# An antibody Fv against a Vibrio addiction module antidote protein

The starting design was an antibody Fv modelled against a largely helical surface of the addiction module antidote protein from Vibrio.

Target sequence: MKETIEKINQAIERCEHQELAYQVGKIAREKGMSHLADKTGLSRETLYRTLSRKGNPCLKTVLVVMNELGLKLSCDQSS

Starting design: VH: QVQLVQSGAEVKKPGASVKVSCKASGYTFTDLDIHWVRQAPGQGLEWMGYIYPSDGDTKYNEKFRGKATMTSDTSASTAYMELSSLRSDDTAVYYCARDYFPNPIMDYWGQGTTVTVSS VL: DIVMTQSPSTLSASVGDRVTITCKASQDIRDHLAWYQQKPGKAPKLLISDASSLQSGVPSRFSGSGSGTEFTLTISSLQPDDFATYFCQQDRNLTLTFGQGTKLEIK

A model of the two together, with the target as the first chain:
Amino acid sequence: MKETIEKINQAIERCEHQELAYQVGKIAREKGMSHLADKTGLSRETLYRTLSRKGNPCLKTVLVVMNELGLKLSCDQSS
Amino acid sequence: QVQLVQSGAEVKKPGASVKVSCKASGYTFTDLDIHWVRQAPGQGLEWMGYIYPSDGDTKYNEKFRGKATMTSDTSASTAYMELSSLRSDDTAVYYCARDYFPNPIMDYWGQGTTVTVSS
Amino acid sequence: DIVMTQSPSTLSASVGDRVTITCKASQDIRDHLAWYQQKPGKAPKLLISDASSLQSGVPSRFSGSGSGTEFTLTISSLQPDDFATYFCQQDRNLTLTFGQGTKLEIK
């Protein structure tokens, strides 16, 4: 979990959307894809297709999935 | 229990085609890609491509474009791979395997289907 | 395509030995590497994902390490069941590639 979160933050910093999707997908698999689909209102197809190494989830999908997984996005002003 | 069961061995002549089946059970078939991998006698593993059964989307290794055609029948929980214009160097064991989401790696494999192409 | 090169091609060892198999990638693949075991006449079996994550049901004598371009699979105390061919596979890009294999034989 802690290591995966660090990789998520790194993917965001590097603008690597497929790596972000992949790392979020690892957490999603652990928590349960059927449960996540039910709670987010997203189809199982959307989750499996977009949260993989081949995925390109839209911003809405990323925000909704991460929120349901207990992950929060924040931004800071860089110097 | 996840299981992939493939169709039986095939002996074909050059120029023929063959269609190998891969029936999945123990999970929701439409959730995950099915990969196809070949292994020529005494050789290593070679990735051929995958199909996503939910929408039929495919990705082929360029080496096998035009040789292999991957399809699926969601009502039968079965993936298929058809090889066309068979040549003797298509002789191999062909495996189907389930994708290990979110990694495109293969956690459950079928038993393999031996295809022999001889004149 | 990312080329995966394994060494050695063949390794002879005795029960109880510690063995190490190496896999090198032609470019940086981070930790996007899997290890498989294959016995004659059988399908491959996934041992390790993400370079070091041991799959459920795989004995703890198996371990993986490495990142970037160089990776190792280690068997700490070789058992009779471990004589097989081992393959690495990268998933850094979607044209998946395997190493050529390492055959582990009884000495």

Residues are numbered sequentially along each chain. CDR-H3 sat at the centre, with heavy-chain F101 nestled among target G25, R29, M33, Y48, L51 and S52. On one side, heavy-chain aspartates paired with target R44, R49 and K54. On the other, the light chain gathered around target R53 and reached K7, E16 and E19.

All structures and shifts in binding described here were computed, and none was checked by experiment.

## The heavy-chain loops and CDR-L3

The first trial changed heavy-chain R to E at position 98 and Y to F at position 100, and so edited, the Fv was predicted to bind far less strongly. Heavy-chain R98 had sat near the like-charged target R29, against which heavy-chain Y100 rested. An acid might seem a better neighbour, but the variant could not be placed reliably, and the old contacts did not explain the loss.

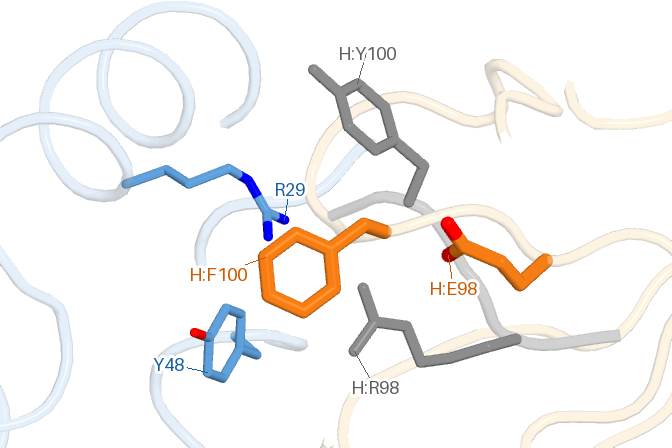
Heavy-chain R to E at position 98 and Y to F at position 100 are shown near target R29 and Y48, with old side chains gray, new ones orange and target residues blue. Throughout, dashed lines are the polar contacts of just the one model drawn; a bond that most other predictions lack is treated as absent in the text.

In trial 2, with heavy-chain D to L at position 57 and light-chain R to S at position 92, predicted binding went down. The aspartate had paired with target R49, while the arginine had made a backbone hydrogen bond to target R53 despite their like charges. No dependable structure emerged, though losing the salt bridge was a plausible cost.

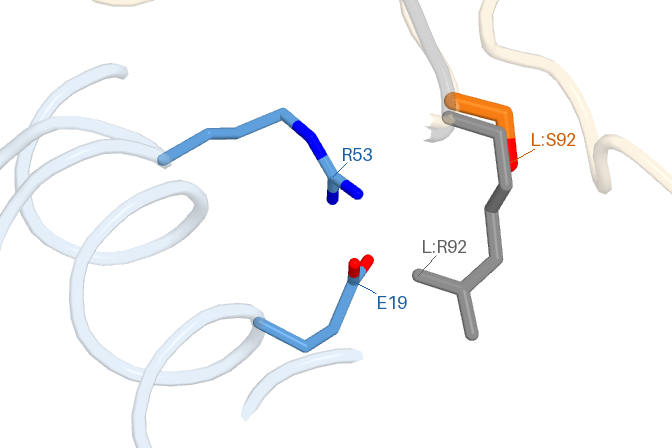
Light-chain R to S at position 92 is shown with target E19 and R53.

Trial 3 combined heavy-chain Y to F at position 52 with F to I at position 101, and predicted affinity fell sharply. The tyrosine had lain against target E45 and R49, and the phenylalanine had filled the central patch. The new arrangement was uncertain, but a smaller, branched isoleucine probably could not cover the same surface.

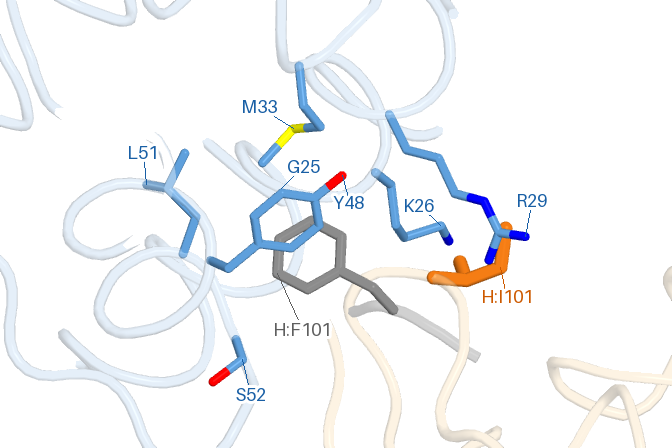
Heavy-chain F to I at position 101 is overlaid on the earlier pose, among target G25, R29, M33, Y48 and L51.

Trial 4 set heavy-chain L to W at position 32 against the best design so far, still the starting one, which held a large predicted advantage. Leucine had leaned on target Y48. The tryptophan variant found no convincing fit, perhaps because its side chain was too bulky.

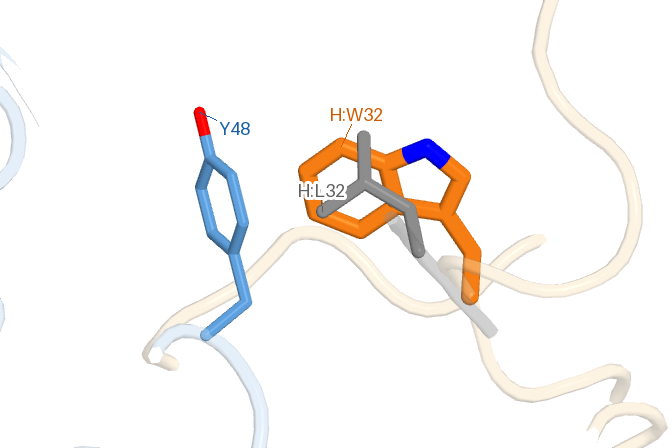
Heavy-chain L to W at position 32 is shown beside target Y48.

In trial 5, heavy-chain Y to H at position 100 made predicted binding little different. Histidine still rested on target R29 and added a hydrogen bond to it, while light-chain D91 lost its backbone hydrogen bond to target R53. The two effects may have cancelled, and the change was not kept.

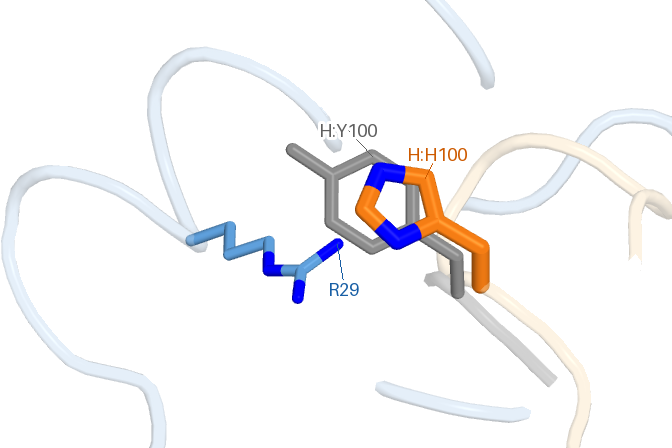
Heavy-chain Y to H at position 100 is shown beside target R29.

## CDR-L1 and the heavy-chain contacts

Given heavy-chain P to D at position 102 and light-chain R to S at position 30 in trial 6, the Fv was expected to bind much less strongly. Proline had fitted against target Y22, G25 and K26, and arginine had paired with target E16. Burying an acid or losing that pair could have hurt, but there was no trustworthy pose to consult.

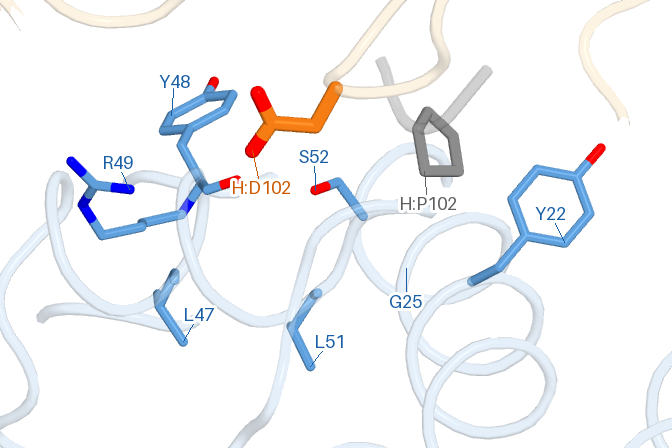
Heavy-chain P to D at position 102 is overlaid on the earlier pose, near target Y22, G25, Y48 and S52.

With heavy-chain Y to E at position 50 and light-chain H to V at position 32 in trial 7, computed binding went down. Glutamate formed a salt bridge to target K54, which tyrosine had only grazed. Valine still touched target R53 but gave up histidine's hydrogen bond to target E19 and its contact with Y22. Elsewhere, light-chain D50 gained a salt bridge to target R53, light-chain D91 lost its backbone bond there, and heavy-chain D55 parted from target R49. The losses apparently outweighed the gains.

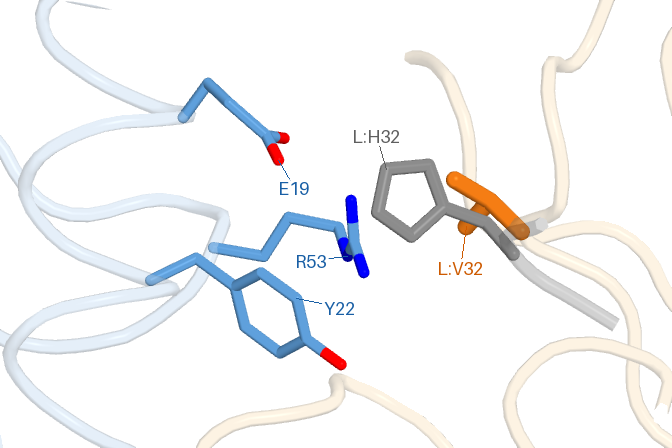
Light-chain H to V at position 32 is shown with target E19, Y22 and R53.

Trial 8 paired heavy-chain D to N at position 55 with light-chain R to Y at position 30, and predicted affinity went up. Both old residues had faced mixed charges: the aspartate paired with target R49 but lay near E45, and the arginine paired with target E16 but lay near R14. Asparagine now hydrogen-bonded to target E45, while tyrosine hydrogen-bonded to target E16 and lay against E16 and E19. Neutral polar groups may suit such patches, though neither change was tested alone. Both were carried forward.

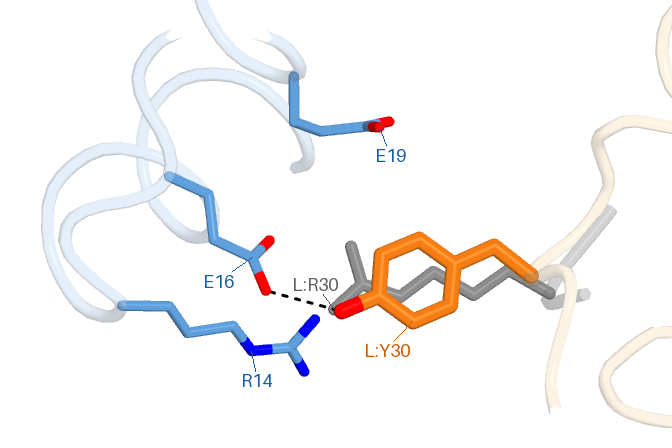
Light-chain R to Y at position 30 is shown with target R14, E16 and E19.

## Around CDR-H2 and CDR-H3

Trial 9 compared heavy-chain N to D at position 55 plus Y to E at position 100 with the best design so far, and the prediction strongly favored the existing design. One change put an acid back where asparagine had bonded to target E45, and the other removed the ring lying on target R29. The complex was too uncertain to show whether glutamate paired with that arginine.

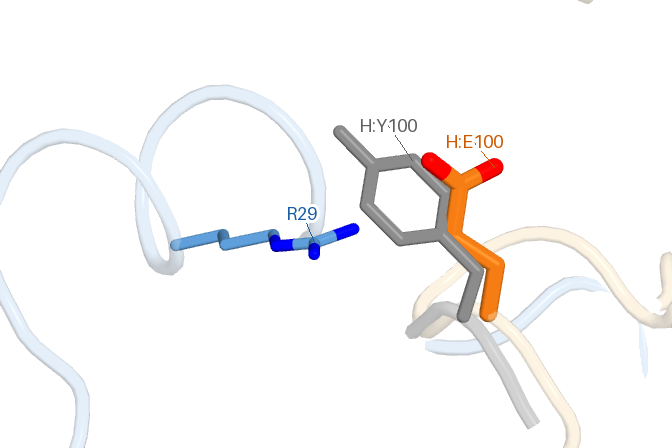
Heavy-chain Y to E at position 100 is shown beside target R29.

In trial 10, heavy-chain Y to I at position 100 and N to D at position 103 made modelled binding weaker. Aspartate kept the hydrogen bond to target Y22 and added a salt bridge to target R53, but isoleucine lost hold of target R29. Despite some new contacts elsewhere, heavy-chain D31 and L32 came away from target Y48, and the salt bridge to target R44 broke. That loosening of CDR-H1 may explain the decline.

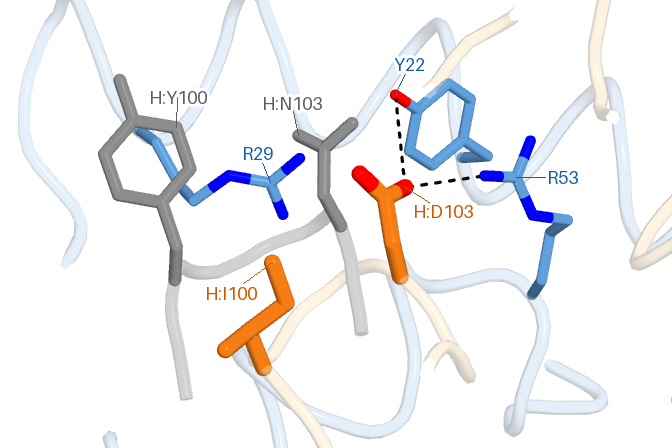
Heavy-chain Y to I at position 100 and N to D at position 103 are shown with target Y22, R29 and R53.

With only heavy-chain Y to F at position 52, the Fv of trial 11 was predicted to bind about as strongly as the best design so far. The ring still covered target E45 and R49, suggesting that the hydroxyl was dispensable. The change was not adopted in this trial.

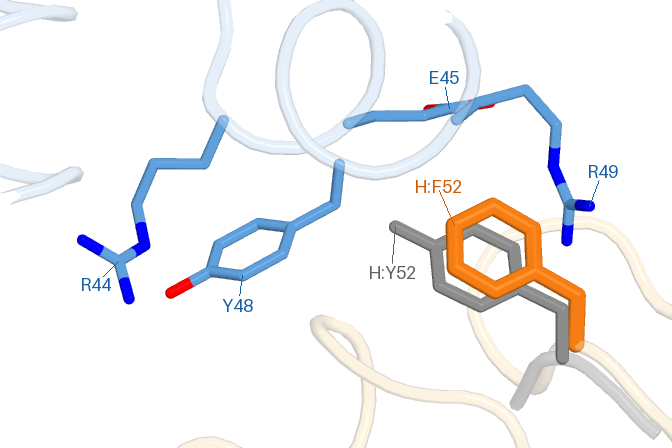
Heavy-chain Y to F at position 52 is shown with target R44, E45, Y48 and R49.

In trial 12, with heavy-chain Y to R at position 100 and light-chain N to S at position 93, predicted binding stayed roughly put. Arginine lay against target R29 despite their shared charge, and neither residue at light-chain position 93 made lasting contact. Light-chain R92 gained a salt bridge to target E19, while heavy-chain N103 lost its hydrogen bond to target Y22, perhaps an even trade. The variant was set aside.

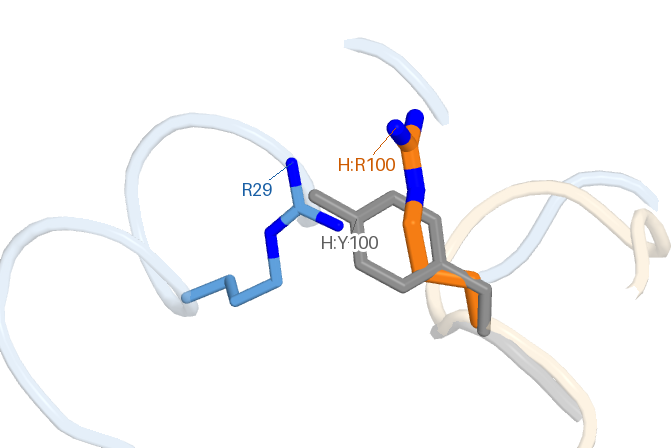
Heavy-chain Y to R at position 100 is shown beside target R29.

For heavy-chain P to L at position 104 in trial 13, predicted affinity rose. Proline had touched only target R53, whereas leucine also reached K54. Its longer nonpolar side chain may have fitted better along the hydrocarbon stems of these basic residues, and it was kept.

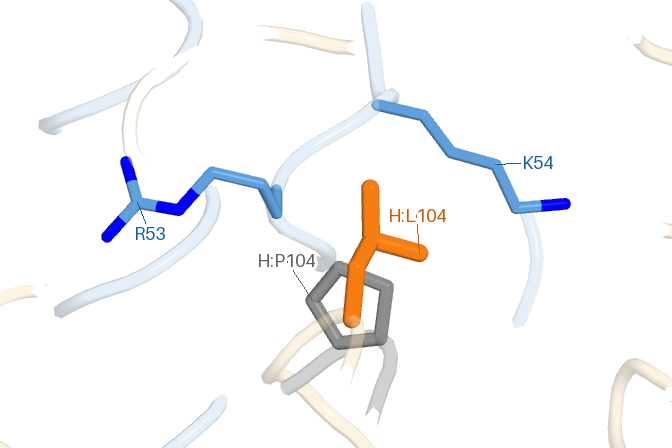
Heavy-chain P to L at position 104 is shown with target R53 and K54.

Trial 14 set heavy-chain Y to F at position 52 plus light-chain N to S at position 93 against the best design so far, and the predicted advantage went to the variant. The ring now met target Y48 as well as E45 and R49, while serine made no steady contact. Each change had appeared in a tie before, so the gain may have depended on their pairing or on heavy-chain L104. Both were carried forward.

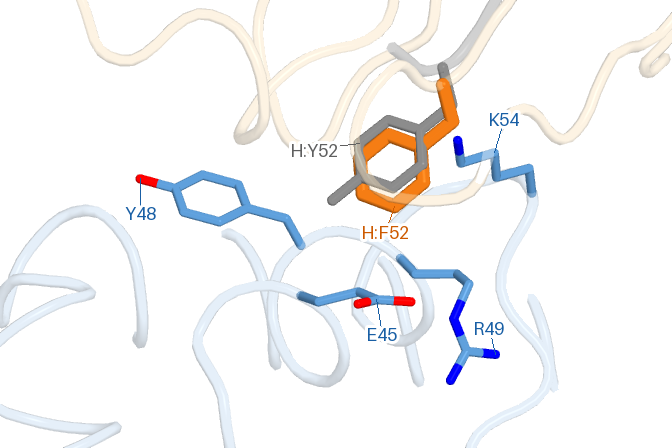
Heavy-chain Y to F at position 52 is shown with target E45, Y48, R49 and K54.

## CDR-L2 with CDR-H3 and CDR-H1

Changed by heavy-chain L to Y at position 104 and light-chain D to Y at position 50 in trial 15, the Fv was predicted to bind far less strongly. By then the leucine rested on target R53 alone, and the aspartate, originally paired with target K26, bonded to target R53 and Y22. No reliable pose resulted, but two large rings may have crowded that arginine while removing one of its acidic partners.

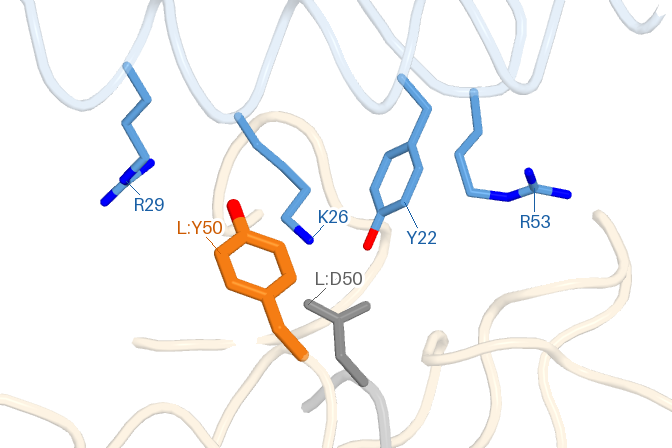
Light-chain D to Y at position 50 is shown with target Y22, K26, R29 and R53.

With heavy-chain D to E at position 31 and light-chain D to I at position 50 in trial 16, computed binding dropped steeply. Heavy-chain D31 had paired with target R44 and touched Y48, a fit that a longer acid might disturb. Isoleucine could not reproduce the polar bonds to target Y22 and R53. The geometry was unresolved, and neither change could be singled out.

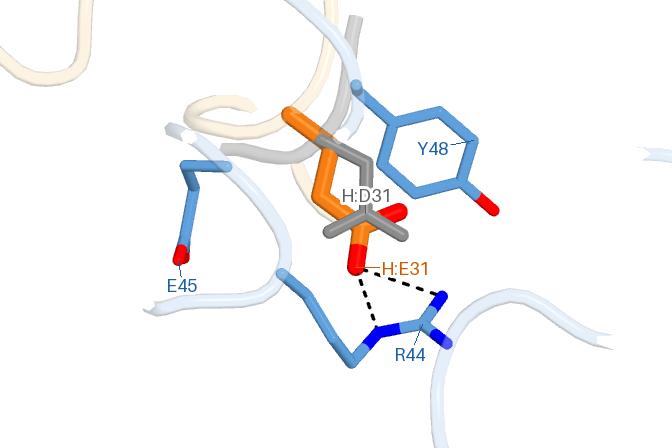
Heavy-chain D to E at position 31 is shown with target R44, E45 and Y48.

## The whole interface

The best design overall came from trial 14 and was predicted to bind far better than the start. It carried heavy-chain F52, N55 and L104 with light-chain Y30 and S93.

Final design: VH: QVQLVQSGAEVKKPGASVKVSCKASGYTFTDLDIHWVRQAPGQGLEWMGYIFPSNGDTKYNEKFRGKATMTSDTSASTAYMELSSLRSDDTAVYYCARDYFPNLIMDYWGQGTTVTVSS VL: DIVMTQSPSTLSASVGDRVTITCKASQDIYDHLAWYQQKPGKAPKLLISDASSLQSGVPSRFSGSGSGTEFTLTISSLQPDDFATYFCQQDRSLTLTFGQGTKLEIK

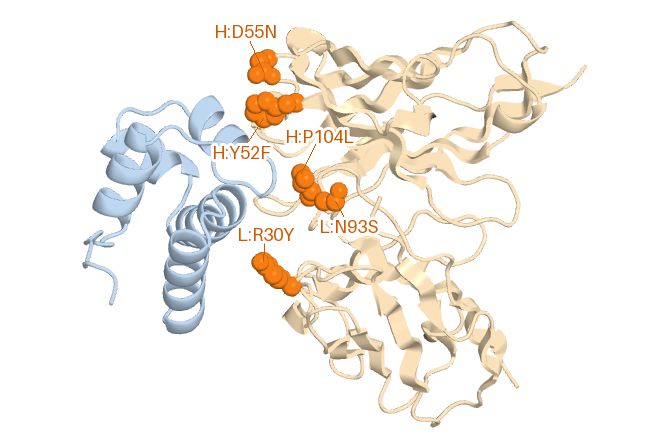
The final complex is shown with the target pale blue, the binder pale orange and the side chains that differ from the start as orange spheres.

The predictions favored a close-fitting centre: an aromatic ring at heavy-chain 101, proline at 102 and leucine at 104. Beside target Y48, they favored leucine at heavy-chain 32 and a ring at heavy-chain 52. Aspartates at heavy-chain 31 and 33 and light-chain 31, 50 and 91 answered target R44, K54, K7 and R53, while light-chain H32 hydrogen-bonded to target E19 and R53. Where target charges were mixed, neutral polar residues at light-chain 30 and heavy-chain 55 were favored together, though the latter made no steady contact in the final model. Heavy-chain 100 tolerated tyrosine, histidine or arginine, all lying against target R29.

The predictions argued against tryptophan at heavy-chain 32. Less certainly, since the changes came in pairs, they also argued against shrinking heavy-chain F101, putting an acid at heavy-chain 98, 100 or 102, replacing light-chain D50, or gaining a salt bridge at the expense of existing packing and hydrogen bonds.